Interviewer: The target is a phage tail terminator protein from Sphingomonas, and the binder is a nanobody.

The target sequence is: MHLALSPVVEQLKQGGYRNVEGLLEFADLREAPRAMPYLAVVPISEDAEGNKLSGRRDQLVYAGLSIMIVLDASRRHTAGIAEDVKTETDRVKDIVVGWTHPEASRPFDYRGGRLVQRLSSAGGSAVVWEVRVMAPYHLRKAS

The starting nanobody is: DVQLQASGGGSVQAGGSLRLSCVASQNIDDFQFLGWYRQVPGSQRERVALIFNEFTYYAGSVEGRFTISRDNAKNSIYLQMNNLKPEDSAVYYCRAGFGPAYWGQGTQVTVSS

Structure prediction before any mutation:
């Protein structure tokens, strides 16, 4: 994954989120997050267009990321959970969609969202909502 | 709850290969996060190999030698370990899920010189 995750983590923090981690920090968690909302920034994939230049290389590469939003569901009515999801997904979109990653050539586009998982444990329940975004960058080499 | 059963460990000479398997009690299609970790006595568990969405990660010490894979039809996660070294000796644990994670019981790998 070419786009570094830390600028996205910092952008979300500057937008007001306190609990934001990247993939590897998230992978090291042994238990459910203690503070919510909790956000994890994780890569999805890259997809490249072919090189269209003679004598040098310039490929447009689309980098996809997920922003996973973990929300407490332990003491919520169904309608309250849906409103919390809407509130947080709207906020994440406001922070990230239209913002240009330092290594990207264009701002992030929104690519969709979905309920990923319900988490149930002895300590309570949570929902995990995914916000998918995508930004292009150029892979360039002189001939 | 998901239960994970790890197997495939054993003793092997340096340069050898082993394939670890981890069978889940439930469908793993919806788990976006799968992994293998290892631990030597007295140390923290360390990441060895992860699958998350379309992304794979390998610890630098195993890159090029180990391969993680999944078989959703068999509810299984695999770790193919080639060119094993004595420093690869550890208990290997499989993991499924994020947030709350499910862990296998571990399988011992011992690599002799």

Where is the binding site?

Designer: It spans a helical stretch of the target from L23 to D28, the following loop through P33, and strands that include V42 to E46, M68, V70, V116, Q117, L119 and V128. Numbering is sequential along each chain and follows no antibody scheme. Every structure and every verdict on binding here is computed, not measured.

Interviewer: With the starting design as the reference, what does F33R+F55W do?

Designer: Predicted binding is greatly reduced. In the reference, F33 in CDR1 rests against target L23 and A27, and F55 in CDR2 against target P43. The variant has no reliable pose. A charge beside that nonpolar helix surface is a plausible cause, but the mutations cannot be separated. Neither is kept.

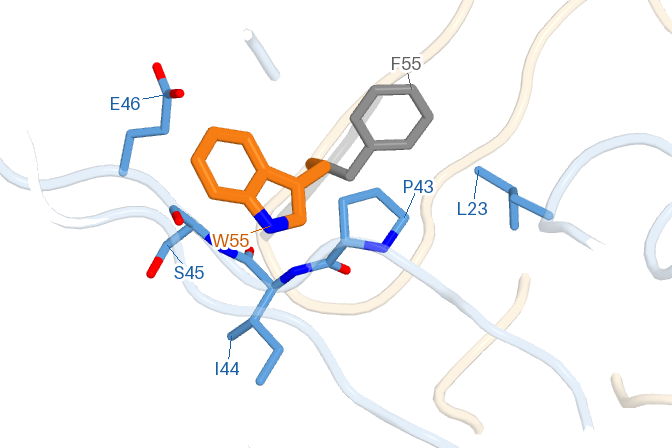
F55W is overlaid on the reference pose, with the old side chain gray, the new one orange, and target L23 and P43 to E46 blue. Here and below, any dashes link polar atoms that lie close in one sampled model; the text follows the consensus of the predictions, so the two can differ.

Interviewer: What about R95K, in CDR3?

Designer: It greatly improves predicted binding and becomes the reference. Arginine hydrogen-bonds to the backbone of target A27 and L29. Lysine keeps the A27 bond and forms a salt bridge with target D28. Binder Y37 switches its hydrogen bond from target A27 to D28, binder G99 gains a backbone bond with target L29, and binder R45 no longer sits close to the like-charged target R30. The shorter side chain may fit the end of the helix better.

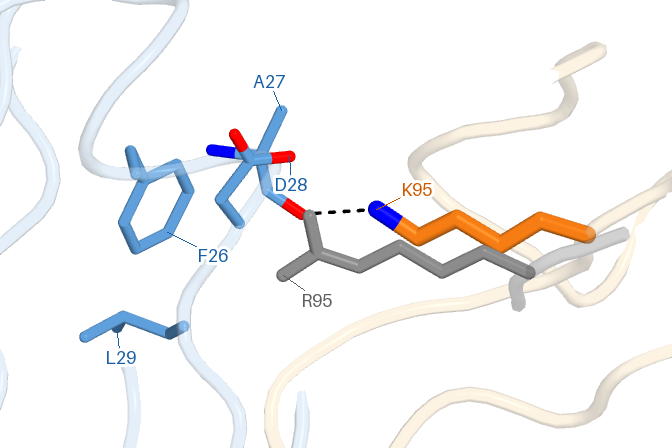
R95K is shown with target F26, A27, D28 and L29.

Interviewer: How does Y57F, in CDR2, fare?

Designer: Predicted binding is sharply reduced, so tyrosine stays. Without its hydroxyl, the ring still meets target L24 and adds L23. However, binder N53 loses its hold on target P43 and I44, and binder K95 loses its salt bridge. Those indirect losses may outweigh the added packing.

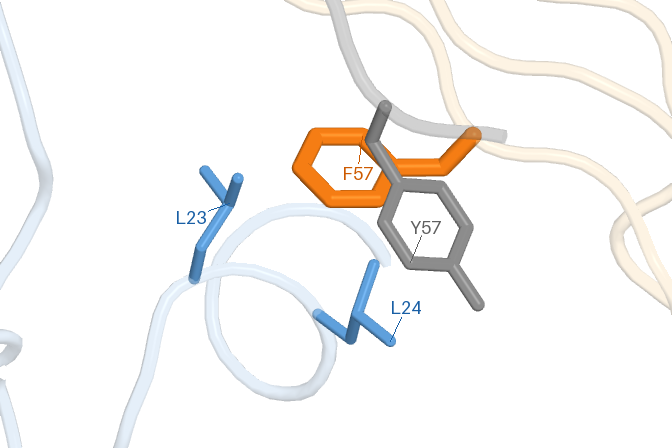
Y57F appears beside target L23 and L24.

Interviewer: And G99F+P100L, in CDR3?

Designer: That pair reduces predicted binding and is dropped. F99 fills a hydrophobic target patch that includes F26, A32, P33, V70, L119 and V128. L100 reaches target L119 to S121, whereas proline only grazes R30. Glycine's backbone bond to target L29 disappears, as does the binder's K95 salt bridge, so the new packing appears to come at a cost.

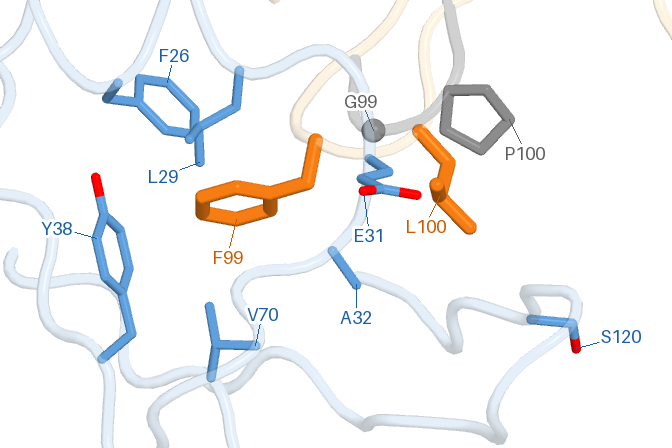
G99F+P100L is shown among target F26, L29, A32, V70 and S120.

Interviewer: What happens with F98T+P100L?

Designer: Predicted binding is improved, making this the reference. The pose shifts, and now L100 occupies that hydrophobic patch, with a backbone hydrogen bond to target Q117. T98 gives up phenylalanine's packing on target F26, L29 and V128 but retains its own backbone bond to Q117. The gain comes despite losing the binder's K95 salt bridge and G99 backbone bond. A smaller residue at 98 may let leucine settle in, though neither mutation is tested alone.

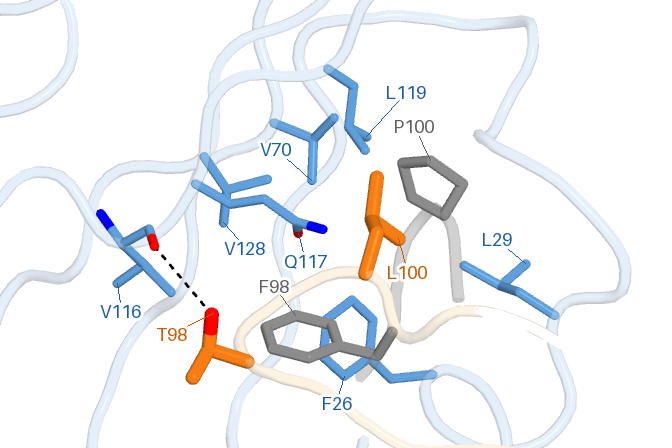
F98T+P100L is shown near target F26, Q117, L119 and V128, with the old binder overlaid on the new pose.

Interviewer: Where does F33D+G99L lead?

Designer: To greatly reduced predicted binding, and the reference stands. There, F33 lies against target A27, while G99 sits lightly by target F26, V116, Q117 and V128. The variant cannot be placed with confidence. Burying a charge at 33 or crowding position 99 could each be responsible.

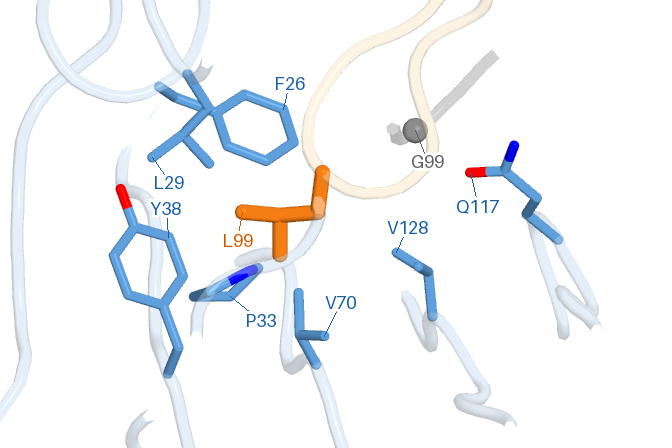
G99L is overlaid on the reference pose near target F26, L29, Q117 and V128.

Interviewer: How about L50I+N53S, in CDR2?

Designer: Predicted binding is essentially unchanged, and the pair is not adopted. Isoleucine only brushes target A27, where leucine makes firmer contact. Serine stays against target I44 but lacks asparagine's hydrogen bond to the P43 backbone. Binder T98 also loses its bond to target Q117. These contacts seem dispensable in this setting.

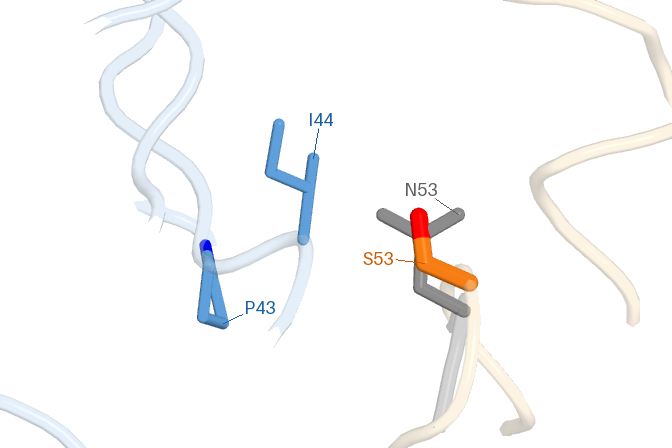
N53S appears with target P43 and I44.

Interviewer: What does L50V+T98L give?

Designer: A large reduction in predicted binding, so both are discarded. The shorter valine loses steady contact with the target. L98 keeps the backbone bond to target Q117 and adds packing on F26 and A27, but binder L100 loses target F26, P33 and V128. The two leucines may compete for space, although the loss at 50 could matter too.

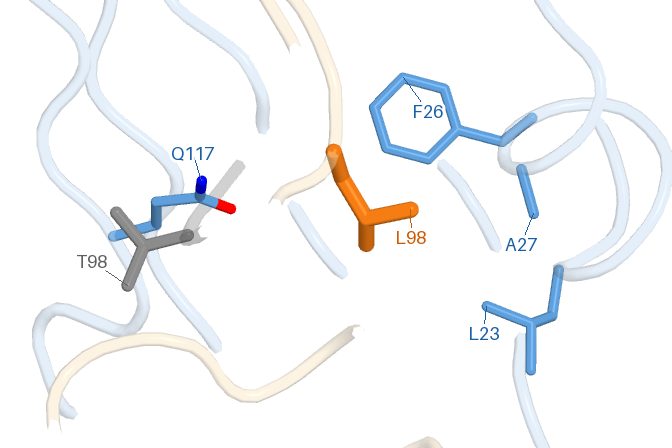
T98L is shown near target F26, A27 and Q117, with the old binder overlaid on the new pose.

Interviewer: And F33W+L100R?

Designer: Predicted binding is strongly reduced, and the reference holds. No dependable pose emerges. Arginine puts a charge where leucine fills the target's hydrophobic patch, which is probably costly, while tryptophan adds bulk beside target A27. Their separate effects are unknown.

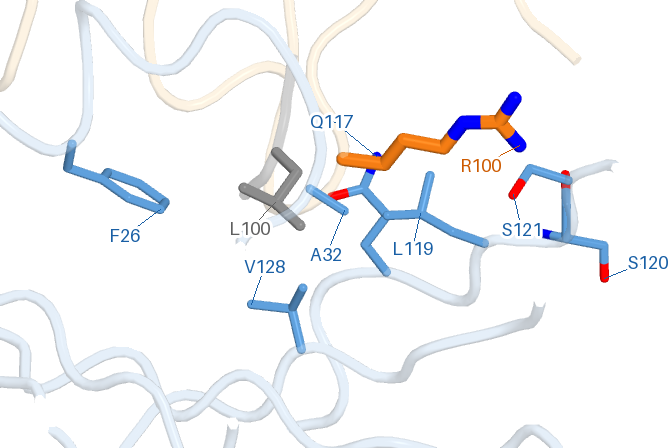
L100R is overlaid on the reference pose among target F26, A32, L119 and V128.

Interviewer: What is the effect of F55Y?

Designer: It leaves predicted binding about the same, and phenylalanine stays. Both rings lie against target P43, though tyrosine loses the contact with S45. The added hydroxyl seems tolerated but brings no evident benefit.

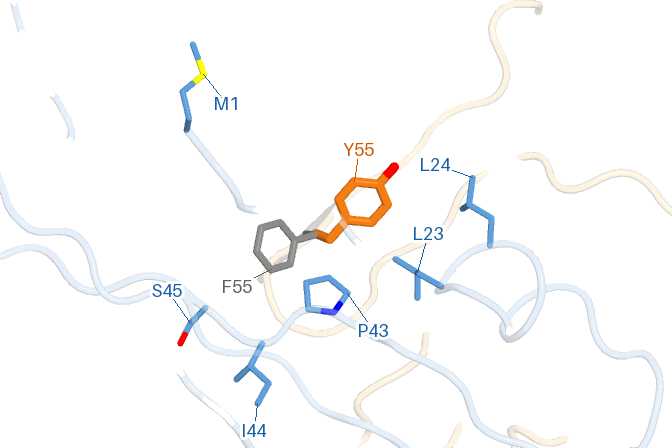
F55Y is shown with target M1, L23, L24 and P43 to S45.

Interviewer: How does G99H compare?

Designer: Predicted binding is greatly reduced, so glycine remains. Histidine presses against target F26, M68 and V116, where glycine makes little contact. Meanwhile binder L100 loses target P33, and the binder's framework W103 loses its hydrogen bond to the target R30 backbone. A bulky side chain at 99 seems to disturb how its neighbours sit.

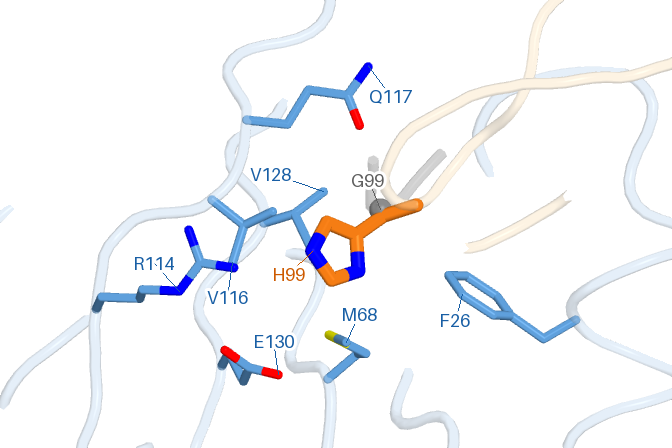
G99H appears among target F26, M68, V116 and Q117.

Interviewer: What about G99F+L100E?

Designer: This variant greatly reduces predicted binding and is set aside. F99 takes over the hydrophobic patch and forms a backbone bond with target E31, leaving E100 against only target L119. The binder's hydrogen bonds from positions 98 and 100 to target Q117 vanish, along with that from W103 to target R30. Covering the patch is apparently not enough.

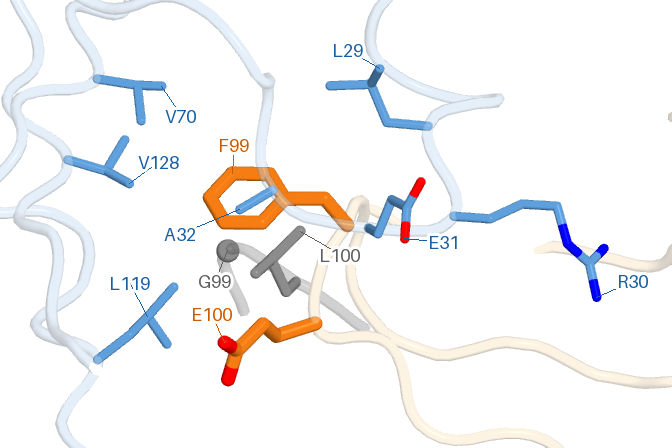
G99F+L100E is shown near target L29, E31, V70 and L119, with the old binder overlaid on the new pose.

Interviewer: What does F33H do?

Designer: Predicted binding is heavily reduced, and F33 is retained. Phenylalanine contacts target A27, whereas the histidine variant yields no trustworthy pose. Because this mutation stands alone, it is the clearest sign that a smaller, more polar ring does not suit this position.

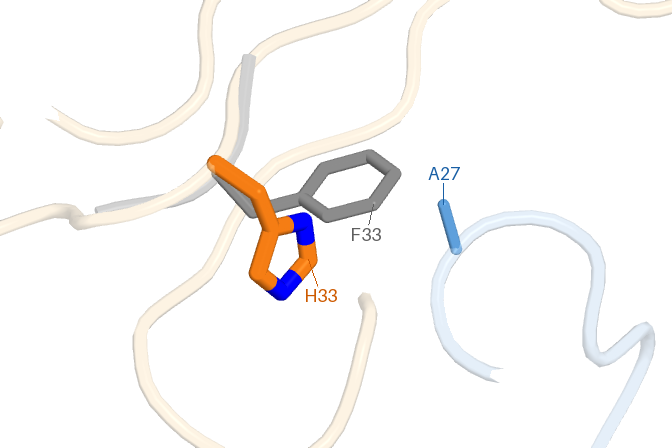
F33H is overlaid on the reference pose beside target A27.

Interviewer: And F52A, in CDR2?

Designer: Predicted binding is improved, and this becomes the reference. Alanine keeps contact with target L23 but gives up V42. Binder F33 leaves target A27 and reaches V42 and M68, while binder E54 gains a backbone-to-backbone bond with target I44. Removing the ring probably makes room for both, outweighing the lost hydrogen bonds from binder K95 to target L29 and binder T98 to target Q117.

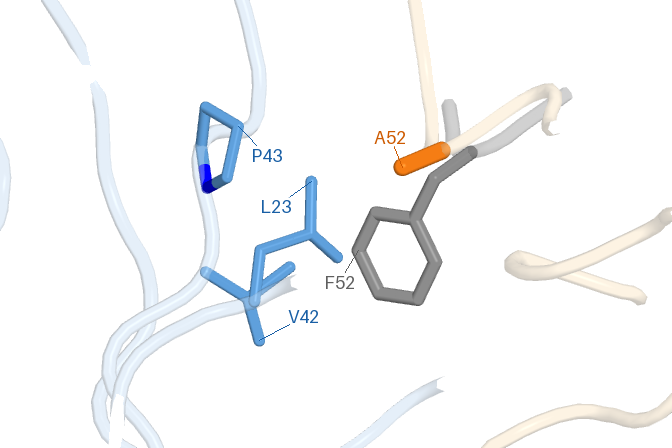
F52A is shown with target L23, V42 and P43.

Interviewer: How does F33W+K95R turn out?

Designer: Predicted binding is reduced, so neither carries forward. Tryptophan keeps target L23 and F26 but trades V42 and M68 for A27. Arginine adds a bond to the target L29 backbone, yet binder E54 loses its pairing with target I44. The result fits the earlier preference for lysine, without showing which mutation costs more.

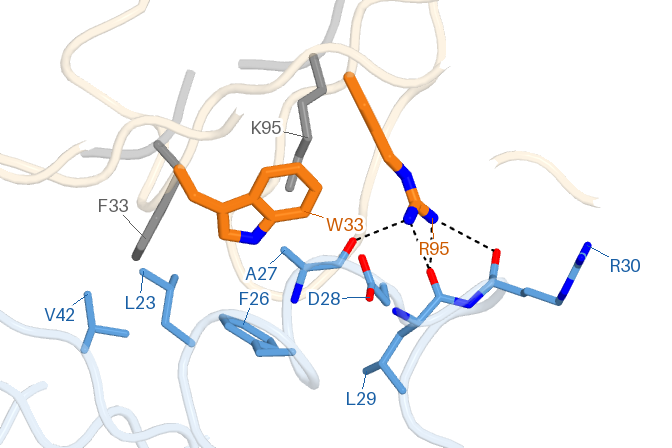
F33W+K95R appears with target L23, F26 to R30 and V42.

Interviewer: What comes of Y57F+G99F?

Designer: It reduces predicted binding, leaving the reference in place. Either ring at 57 touches target L23. F99 again enters the hydrophobic patch, while binder L100 loses target F26, binder F33 loses target M68, and binder T98 loses its bond to the target V116 backbone. Crowding is plausible, but Y57F is unfavourable alone in an earlier reference and may contribute.

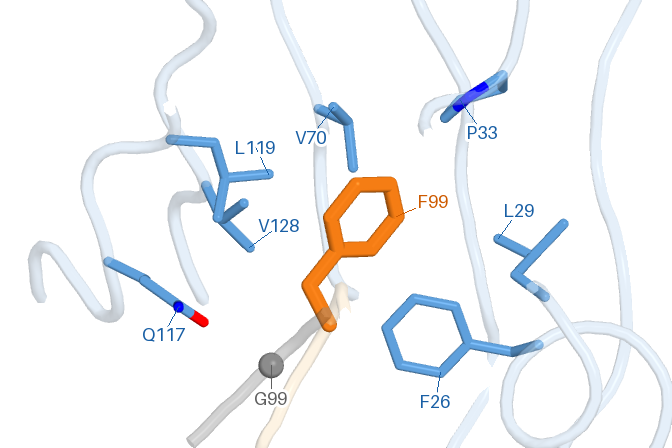
G99F is shown among target F26, P33, V70, L119 and V128.

Interviewer: What about Y102H, in CDR3?

Designer: There is no clear change in predicted binding, and tyrosine stays. It only skims target Q117 and L119, and histidine only skims Q117. That suggests a position on the rim with little at stake.

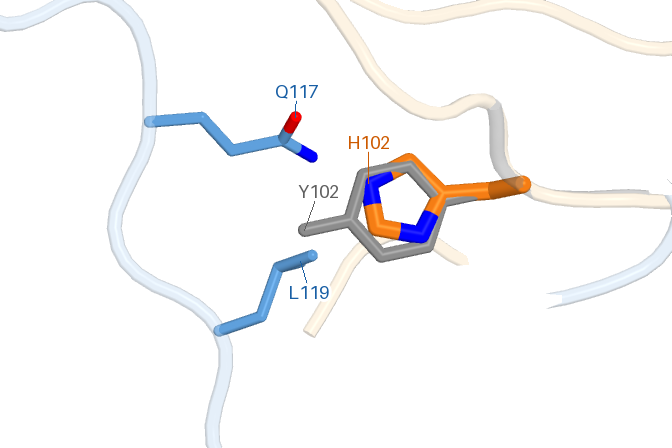
Y102H appears beside target Q117 and L119.

Interviewer: And T98R+L100K?

Designer: Predicted binding is greatly reduced, and the pair is rejected. In the reference, T98 hydrogen-bonds to the target V116 backbone and L100 fills the hydrophobic patch. With long, positively charged side chains at both positions, no reliable pose is found. They probably suit this nonpolar surface poorly.

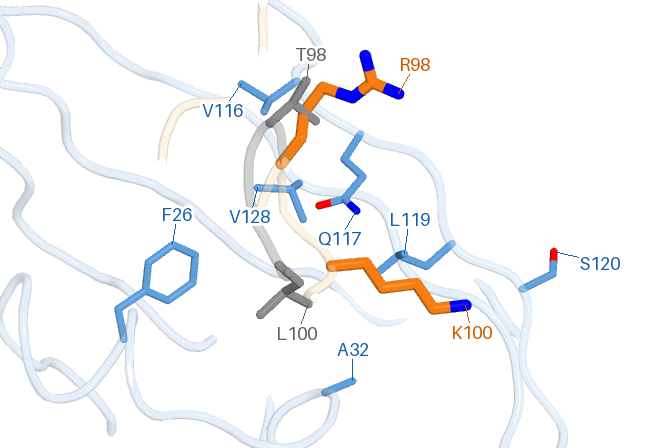
T98R+L100K is overlaid on the reference pose near target F26, V116, Q117 and L119.

Interviewer: Which design is best overall?

Designer: The one carrying F52A+R95K+F98T+P100L. Its predicted binding is greatly improved over the start, and its interface is modelled with confidence.

Its sequence is: DVQLQASGGGSVQAGGSLRLSCVASQNIDDFQFLGWYRQVPGSQRERVALIANEFTYYAGSVEGRFTISRDNAKNSIYLQMNNLKPEDSAVYYCKAGTGLAYWGQGTQVTVSS

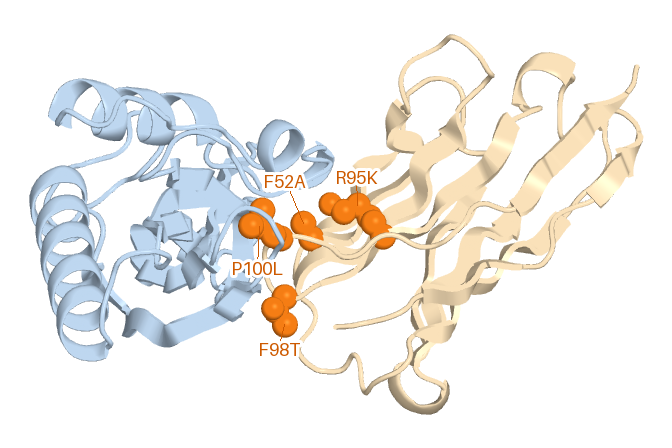
The final complex shows the target in pale blue and the binder in pale orange, with side chains that differ from the start as orange spheres.

Interviewer: So what does this target want from a binder?

Designer: The predictions favor hydrophobic anchors with room around them. Binder F33 sits against target L23, F26, V42 and M68, helped by a small residue at 52. Binder L100 covers target F26, A32, P33, L119 and V128, with threonine at 98 and glycine at 99 beside it.

Around those anchors, they favor lysine at 95, bonding to the target A27 backbone, and tyrosine over phenylalanine at 57. Binder N53 to F55 follow the target strand from P43 to E46, and framework Y37 and R47 engage target D28. Positions 55 and 102 tolerate the ring swaps tried, as do 50 and 53 their paired mild changes.

The predictions argue against polar or charged replacements at 33, charge at 100, and bulk at 52, 98 or 99, although several of these are seen only in pairs. Extra packing tends not to help when it unseats a well-placed neighbour.